# Shaping a nanobody against ParE

The target is the plasmid stabilization system protein ParE, from an unclassified Bosea.

Target sequence: MKVHWSSRALAEIDTIFAFVAAADRALAERLTFEIEARAAKMAEYPEMGRPGRVDGTREFVVTGTPYIIPYRVRDGRVEILAALHASREWPDHL

Starting nanobody, numbered sequentially along the chain: QVQLVESGGGLVQTGGSLRLSCAASGRTSSIFAMGWFRQAPGKEREFVSSIGRKLGFTFYANSVKGRFTISRDNAKNTVYLQMNSLKAEDTAVYYCAAAEPGSSDPYSPSAYNYWGQGTQVTVSS

Structure prediction before any mutation:
């Protein structure tokens, strides 16, 4: 199935990249590469993520980082909803 | 299942420029990144550059930063490598590569599942 990236998710990934790259560019590069790879994997196996912190979502953790990517399956596609820090307050709805 | 066809290689003098193209065909919905590696005679294949197909983040080997620019045209399933300020050490066969989900290391050849036939780039003084 196809992957849809919300504008929120794209903006948050850019922000995370800039923040992480300031201290460790190699980590920032691996993080963004993994996010795209995992999203493509979710399109093949959409139930592989864990039940999400936000109702109606699933999510995956970016390996070795505090960043989490909530997603859902809707209208025959995987929707990437956000890119959020595990330790911060999340919105009630995505 | 994915076919990659490179073009644009050739002979150029030091300081010159070339633009490589790589067109992907077949089951292209399964790939999330495309890029370039190169192999000089007697050396291991080394990473040059890659780009994510949706997010568009770019990755560069240190030896090419500031001289090479990767770009994409998703409508054509094509990536481009603009190579400027070419040096003798850039002489190599350049291979297009495409990645399916699996690895998180854009710099490793093991992250890439599909490879083109290669196009020769020769930089002469």
């Amino acid at each position: 199935m196809k992957v849809h990236w919300s504008s929120r998710a794209l903006a948050e990934i850019d922000t995370i990249f800039a923040f992480v790259a300031a201290a460790d560019r190699a980590l920032a590069e691996r993080l963004t590469f993994e996010i795209e790879a995992r999203a493509a994997k979710m399109a093949e196996y959409p139930e592989m993520g864990r039940p999400g912190r936000v109702d109606g979502t699933r999510e995956f953790v970016v390996t070795g980082t505090p960043y989490i990517i909530p997603y859902r399956v809707r209208d025959g596609r995987v929707e990437i909803l956000a890119a959020l820090h595990a330790s911060r307050e999340w919105p009630d709805h995505l | 299942q994915v076919q990659l066809v490179e073009s644009g290689g050739g002979l150029v003098q030091t300081g010159g420029s070339l633009r490589l193209s790589c067109a992907a065909s077949g089951r292209t919905s399964s790939i999330f990144a495309m890029g370039w590696f190169r192999q000089a005679p007697g050396k291991e294949r080394e990473f040059v550059s890659s780009i994510g197909r949706k997010l568009g983040f770019t990755f560069y080997a240190n030896s090419v930063k500031g001289r090479f620019t990767i770009s994409r045209d998703n409508a054509k399933n094509t990536v481009y490598l603009q190579m400027n300020s070419l040096k003798a050490e850039d002489t190599a066969v350049y291979y297009c590569a495409a990645a399916e989900p699996g690895s998180s290391d854009p710099y490793s050849p093991s992250a890439y599942n599909y490879w083109g036939q290669g196009t020769q780039v020769t930089v002469s003084s």

Every structure and every effect on binding here is a computational prediction, not a measurement.

## The loops around target F17, E29 and F33

Trial 1 made two changes to the starting nanobody, F57W+S103W. In CDR2, F57 lay against target I13, F17 and T32, while S103 in CDR3 only grazed target F33 and A37. Predicted affinity dropped sharply, and the complex could not be modelled with confidence. One or both tryptophans may have been too bulky. The starting design remained the parent, the running best on which each trial was built.

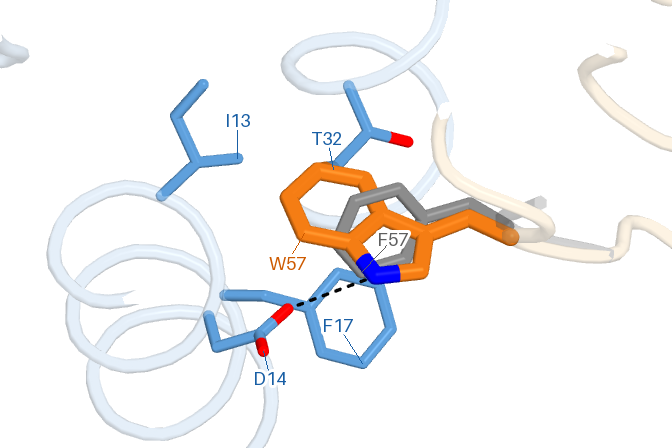
F57W beside target I13, D14, F17 and T32, with the old side chain in gray, the new one in orange and target residues in blue. Each close-up shows one of several predicted models, with close polar atoms joined by dashes; the text goes by what most predictions agree on, which may be fewer bonds.

Trial 2 was Y112V, at a CDR3 tyrosine that brushed target F33. Its predicted effect on binding was strongly detrimental, with no reliable bound structure, and the parent stayed. So faint a contact does not explain the loss, though the ring may help support the loop.

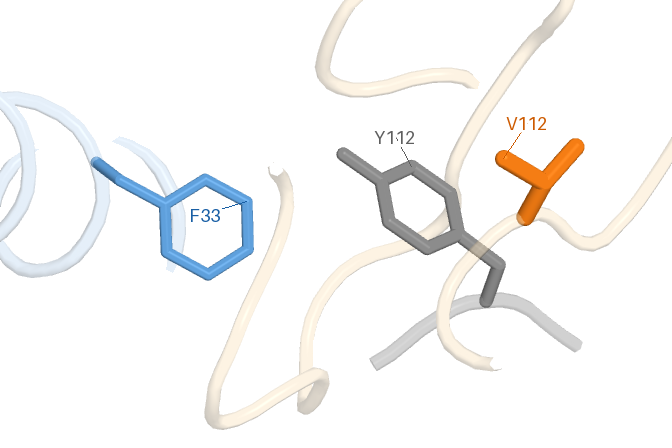
Y112V near target F33.

Trial 3, P106N, replaced a CDR3 proline resting on target F33. Under this change, predicted affinity fell steeply, leaving the binder's placement uncertain and the parent in place. Proline offers an aromatic ring a nonpolar surface and also stiffens a loop, and asparagine probably did neither job.

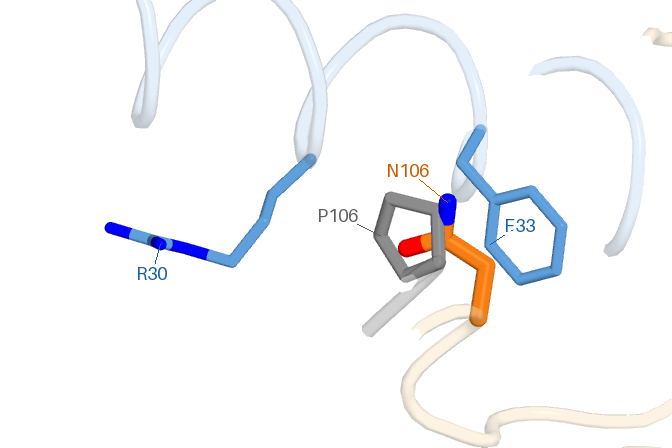
P106N with target R30 and F33.

Trial 4 tested Y107D next door, where the tyrosine leaned on target E29 and hydrogen-bonded to it. The affinity forecast was far worse, no trustworthy complex emerged, and the change was dropped. Aspartate is much shorter and would likely repel the glutamate to which tyrosine could donate a hydrogen bond.

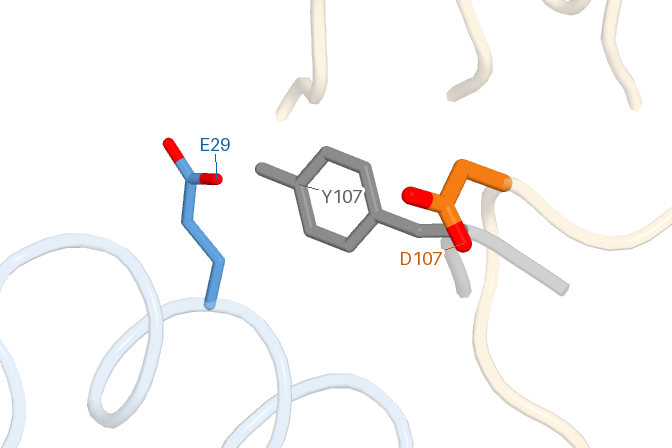
Y107D with target E29.

## CDR2 and the surface around target E36

Trial 5 was L55Y. The binder's leucine sat against target W5, I13 and E36, and its backbone hydrogen-bonded to E36. The computed effect on binding was about neutral, so the parent kept leucine.

The tyrosine preserved those contacts, reached target L10 and hydrogen-bonded to target D14. Binder K54 added a backbone bond to target W5 and contacts with A39 and A40. However, binder R53 lost its backbone bond to target E36, and binder P101 left target A40. The site seemed to have room for a ring, with gains and losses roughly cancelling.

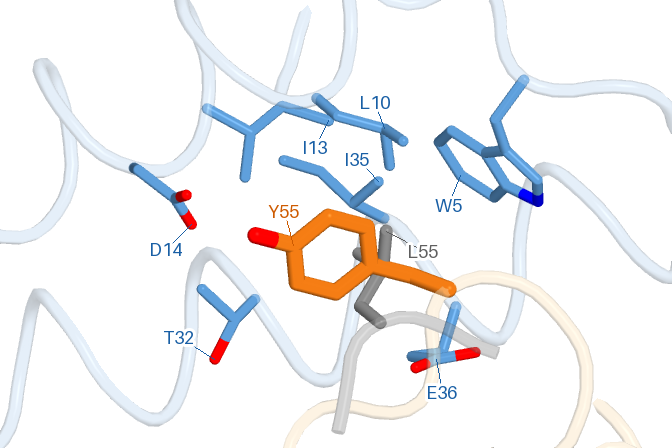
L55Y among target W5, L10, I13, D14 and E36.

Trial 6 combined G52Y+D105Y. Binder G52 was only just in reach of target E36, as was binder D105 of target F33. With this pair, expected affinity went far down and no dependable pose was found, so neither change was kept. Crowding is plausible, as is the loss of the aspartate's charge, but the two changes could not be separated.

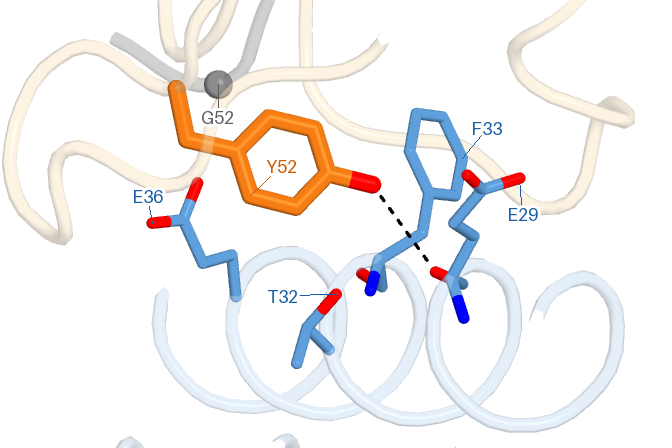
G52Y with target E29, T32, F33 and E36.

## Along the helix from target A26 to E36

Trial 7, S104N, changed a CDR3 serine that skimmed target R30, F33 and E34. Predicted affinity rose, and this design became the parent. The asparagine settled against target E34, and binder P101 picked up target A37. A small polar side chain suits a spot between charged residues, though the gain may also reflect a shift in the loop.

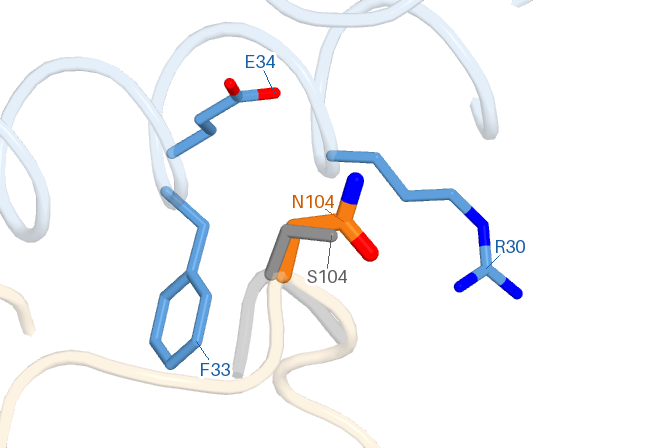
S104N with target R30, F33 and E34.

Trial 8 was F59G, removing a CDR2 ring that lay on target E29 and F33. The predicted effect on binding was strongly favorable, and the new parent carried both S104N and F59G.

The glycine itself hardly reached target E29, but its neighbors made new contacts. Binder Y60 formed a backbone hydrogen bond to target E29, binder F57 met target D14, and binder P106 met target R30. Binder R53 and K54 gave up contacts with target E36, as did P101 with target A37. The ring had perhaps been propping the surfaces apart, so that removing it let the binder seat better.

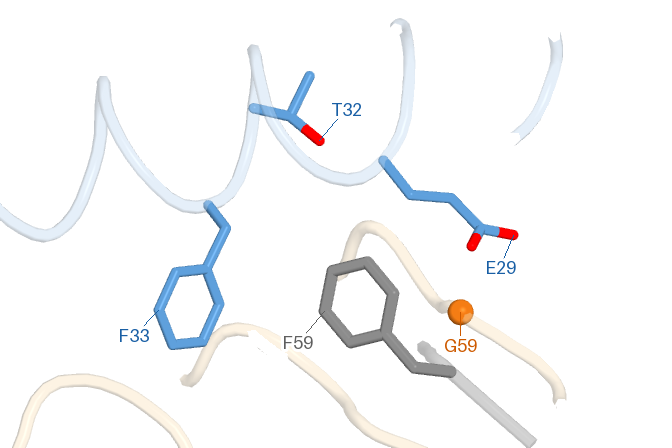
F59G with target E29, T32 and F33.

Trial 9 introduced A33W in CDR1, where the binder's alanine touched target F33. Under this change, modelled affinity went down heavily, and the parent stood. The tryptophan reached target T32 and E36 as well as F33. Yet binder Y60 lost its bond to target E29, N104 left target E34, and Y107 lost a bond to the backbone of target A26. The large ring probably won local contact by pushing the rest of the interface out of position.

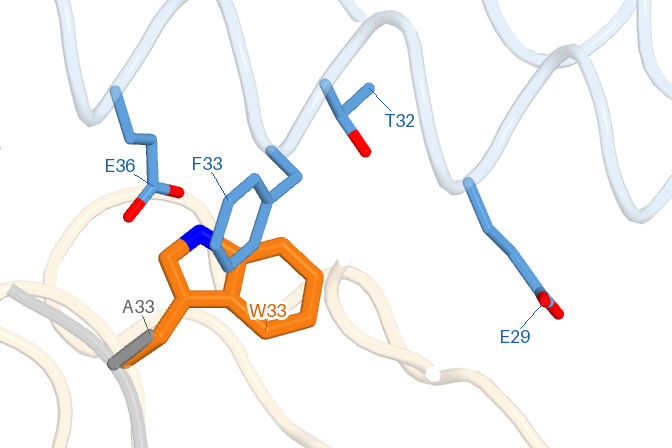
A33W with target E29, T32, F33 and E36.

Trial 10 was Y107E. In this parent, the binder's tyrosine lay against target A26 and R30 and hydrogen-bonded to E29 and the A26 backbone. The affinity prediction was far poorer, with no credible docked structure, and tyrosine stayed. Glutamate's extra length did not rescue an acid here, which suggests that the ring and hydroxyl mattered, that a negative charge beside target E29 was costly, or both.

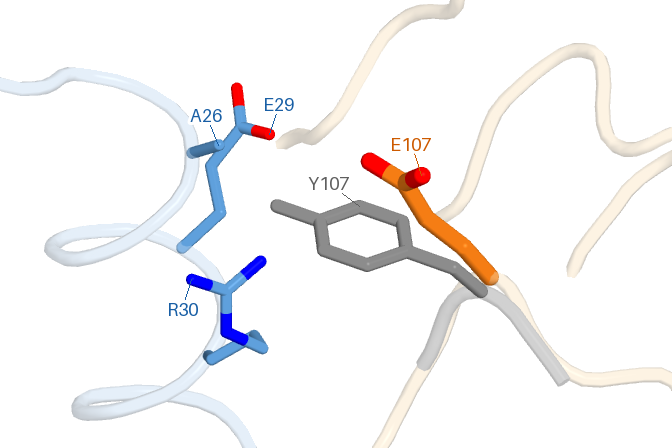
Y107E with target A26, E29 and R30.

## Positions 52, 55 and the CDR3 flank

Trial 11, L55P, replaced the binder leucine that contacted target W5, I13 and E36. Its computed effect on binding was severely detrimental, and it was not carried forward. The proline made no lasting target contact. Binder F57 shifted from target D14 and F17 toward W5 and E36, while binder R53 regained its backbone bond to E36. Proline lacks both the backbone NH and the reach of leucine or tyrosine, and it likely reshaped the loop.

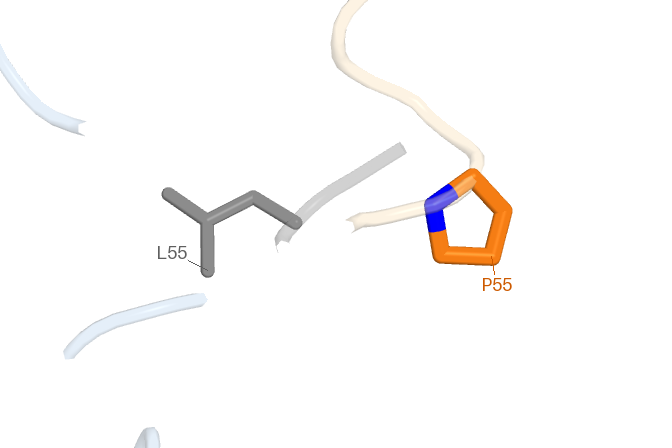
L55P, with the parent laid onto the new pose and no target residue close enough to be drawn.

Trial 12 paired G52L+N104S. Binder G52 had only a glancing contact with target E36, and binder N104 rested on target E34. Under the pair, predicted affinity went up, and both changes entered the parent.

The leucine nestled against target T32, F33 and E36, and the restored serine kept the E34 contact. Binder R53 recovered its backbone bond to target E36, while Y60 lost its bond to target E29. Leucine filling a gap is an appealing explanation, but no trial tested it alone.

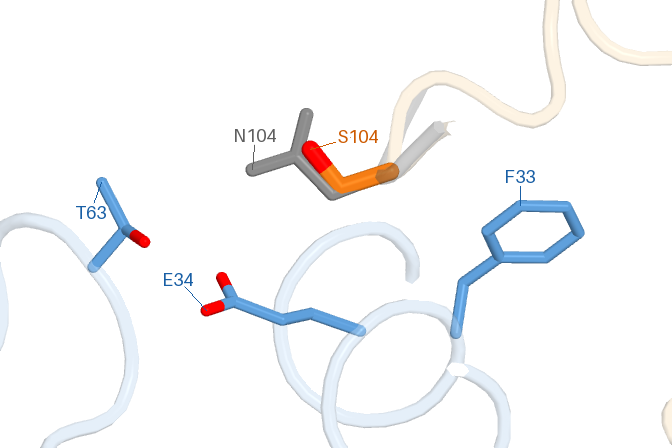
N104S with target F33, E34 and T63.

Trial 13 was L52F, enlarging the binder leucine that now contacted target T32, F33 and E36. The affinity forecast fell a long way, the bound arrangement was uncertain, and leucine remained. The space probably accepted a branched aliphatic side chain but not a rigid ring, which would also fit the earlier result with G52Y+D105Y.

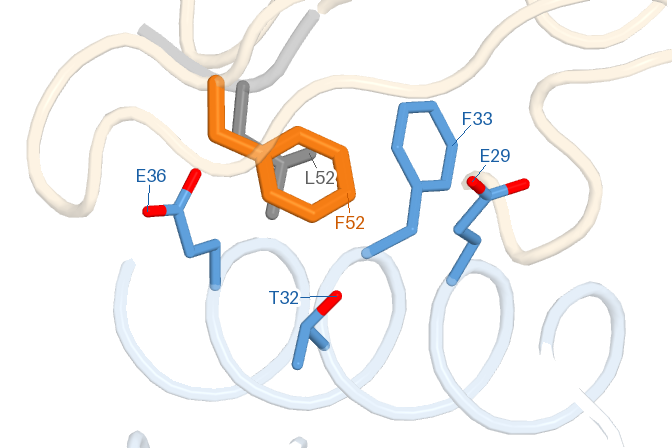
L52F with target E29, T32, F33 and E36.

Trial 14, L55G, stripped away the binder side chain lying against target W5, I13 and E36. The predicted effect on binding was very unfavorable, with no convincing complex, so the parent was unchanged. Glycine can still form backbone hydrogen bonds, but it would leave the hydrophobic patch bare and loosen the loop. Together with the tyrosine and proline results, this suggested that the position needed a sizeable side chain and an ordinary backbone.

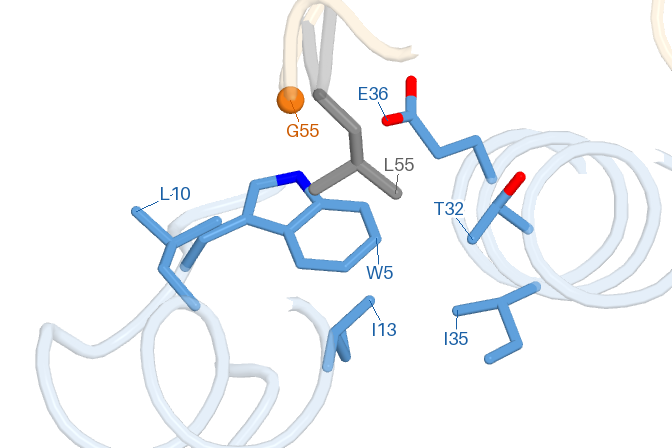
L55G among target W5, L10, I13 and E36.

Trial 15 tried Y112R at the CDR3 tyrosine that lightly touched target F33. With arginine there, expected affinity dropped steeply, the binder could not be placed reliably, and the change was discarded. Neither a small hydrophobic residue nor a long charged one had replaced this ring. That hinted at a structural role, which the target contacts could not confirm.

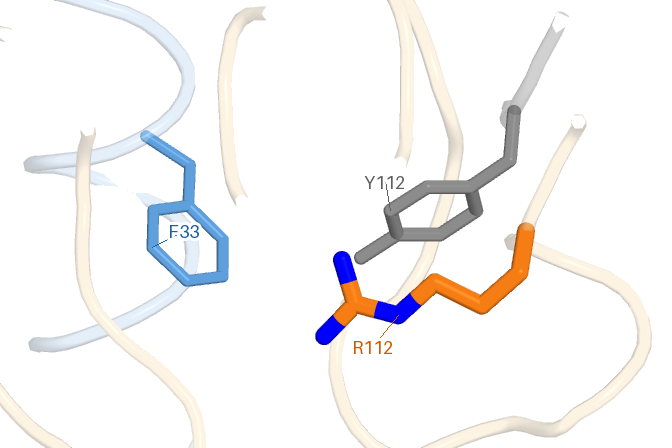
Y112R near target F33.

## CDR2 beside target R25 and E36

Trial 16 was T58Q, at a binder threonine on the fringe of target R25 and E29. Predicted affinity was essentially flat, and the parent kept threonine. Glutamine made the same faint contacts, so its extra length apparently found nothing useful to hold.

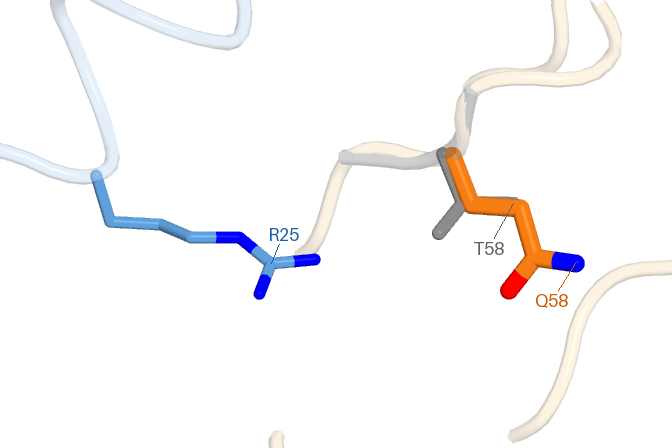
T58Q near target R25.

Trial 17, R53L, changed a binder arginine whose backbone hydrogen-bonded to target E36. The modelled effect on binding was about neutral, and arginine stayed. Leucine made the same bond, suggesting that the main chain did the work here and the positive charge added little.

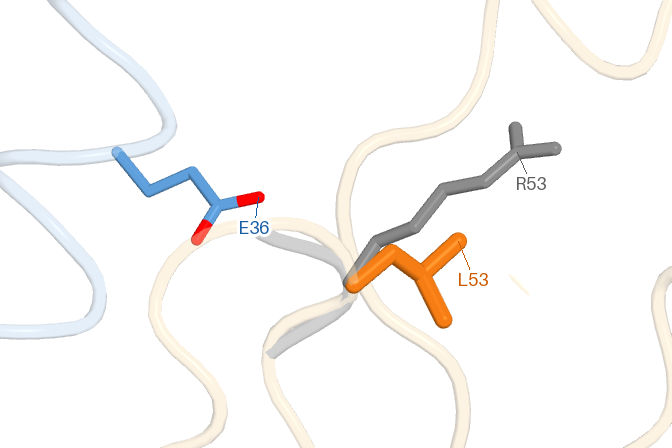
R53L with target E36.

## The whole interface

The best design came from trial 12. It differed from the start only by G52L+F59G, since position 104 had returned to serine. It was predicted to bind far better than the starting nanobody, with a confidently modelled interface.

Final sequence: QVQLVESGGGLVQTGGSLRLSCAASGRTSSIFAMGWFRQAPGKEREFVSSILRKLGFTGYANSVKGRFTISRDNAKNTVYLQMNSLKAEDTAVYYCAAAEPGSSDPYSPSAYNYWGQGTQVTVSS

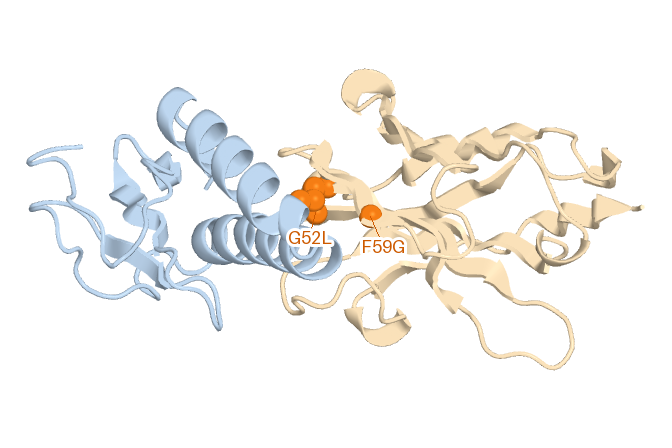
The final complex, with the target in pale blue, the binder in pale orange and side chains that differ from the start as orange spheres.

The predictions favored a close but uncrowded fit around target F33, which was ringed by binder F32, A33, L52 and P106. That meant alanine at 33, proline at 106 and a medium aliphatic residue at 52, although leucine's benefit was seen only in a pair. Glycine in place of phenylalanine at 59 gave the largest predicted step up.

Target W5, I13 and F17 called for substantial hydrophobic side chains, supplied by leucine or tyrosine at binder position 55 and phenylalanine at 57. Target E36 was held by the backbone of binder residues 53 to 55, so the loop's shape appeared to matter more than the charge at 53.

In CDR3, the predictions favored tyrosine at 107, for its contacts with target A26, E29 and R30, and tyrosine at 112 despite its slight contact. Binder D105 formed a salt bridge with target R30, P101 rested on target A40 and K41, and serine or asparagine at 104 could meet target E34.

The predictions argued against large rings at binder positions 33 and 52, acids at 107, glycine or proline at 55, and giving up P106 or Y112. Against this target, a side chain that touched more did not necessarily make a better predicted binder.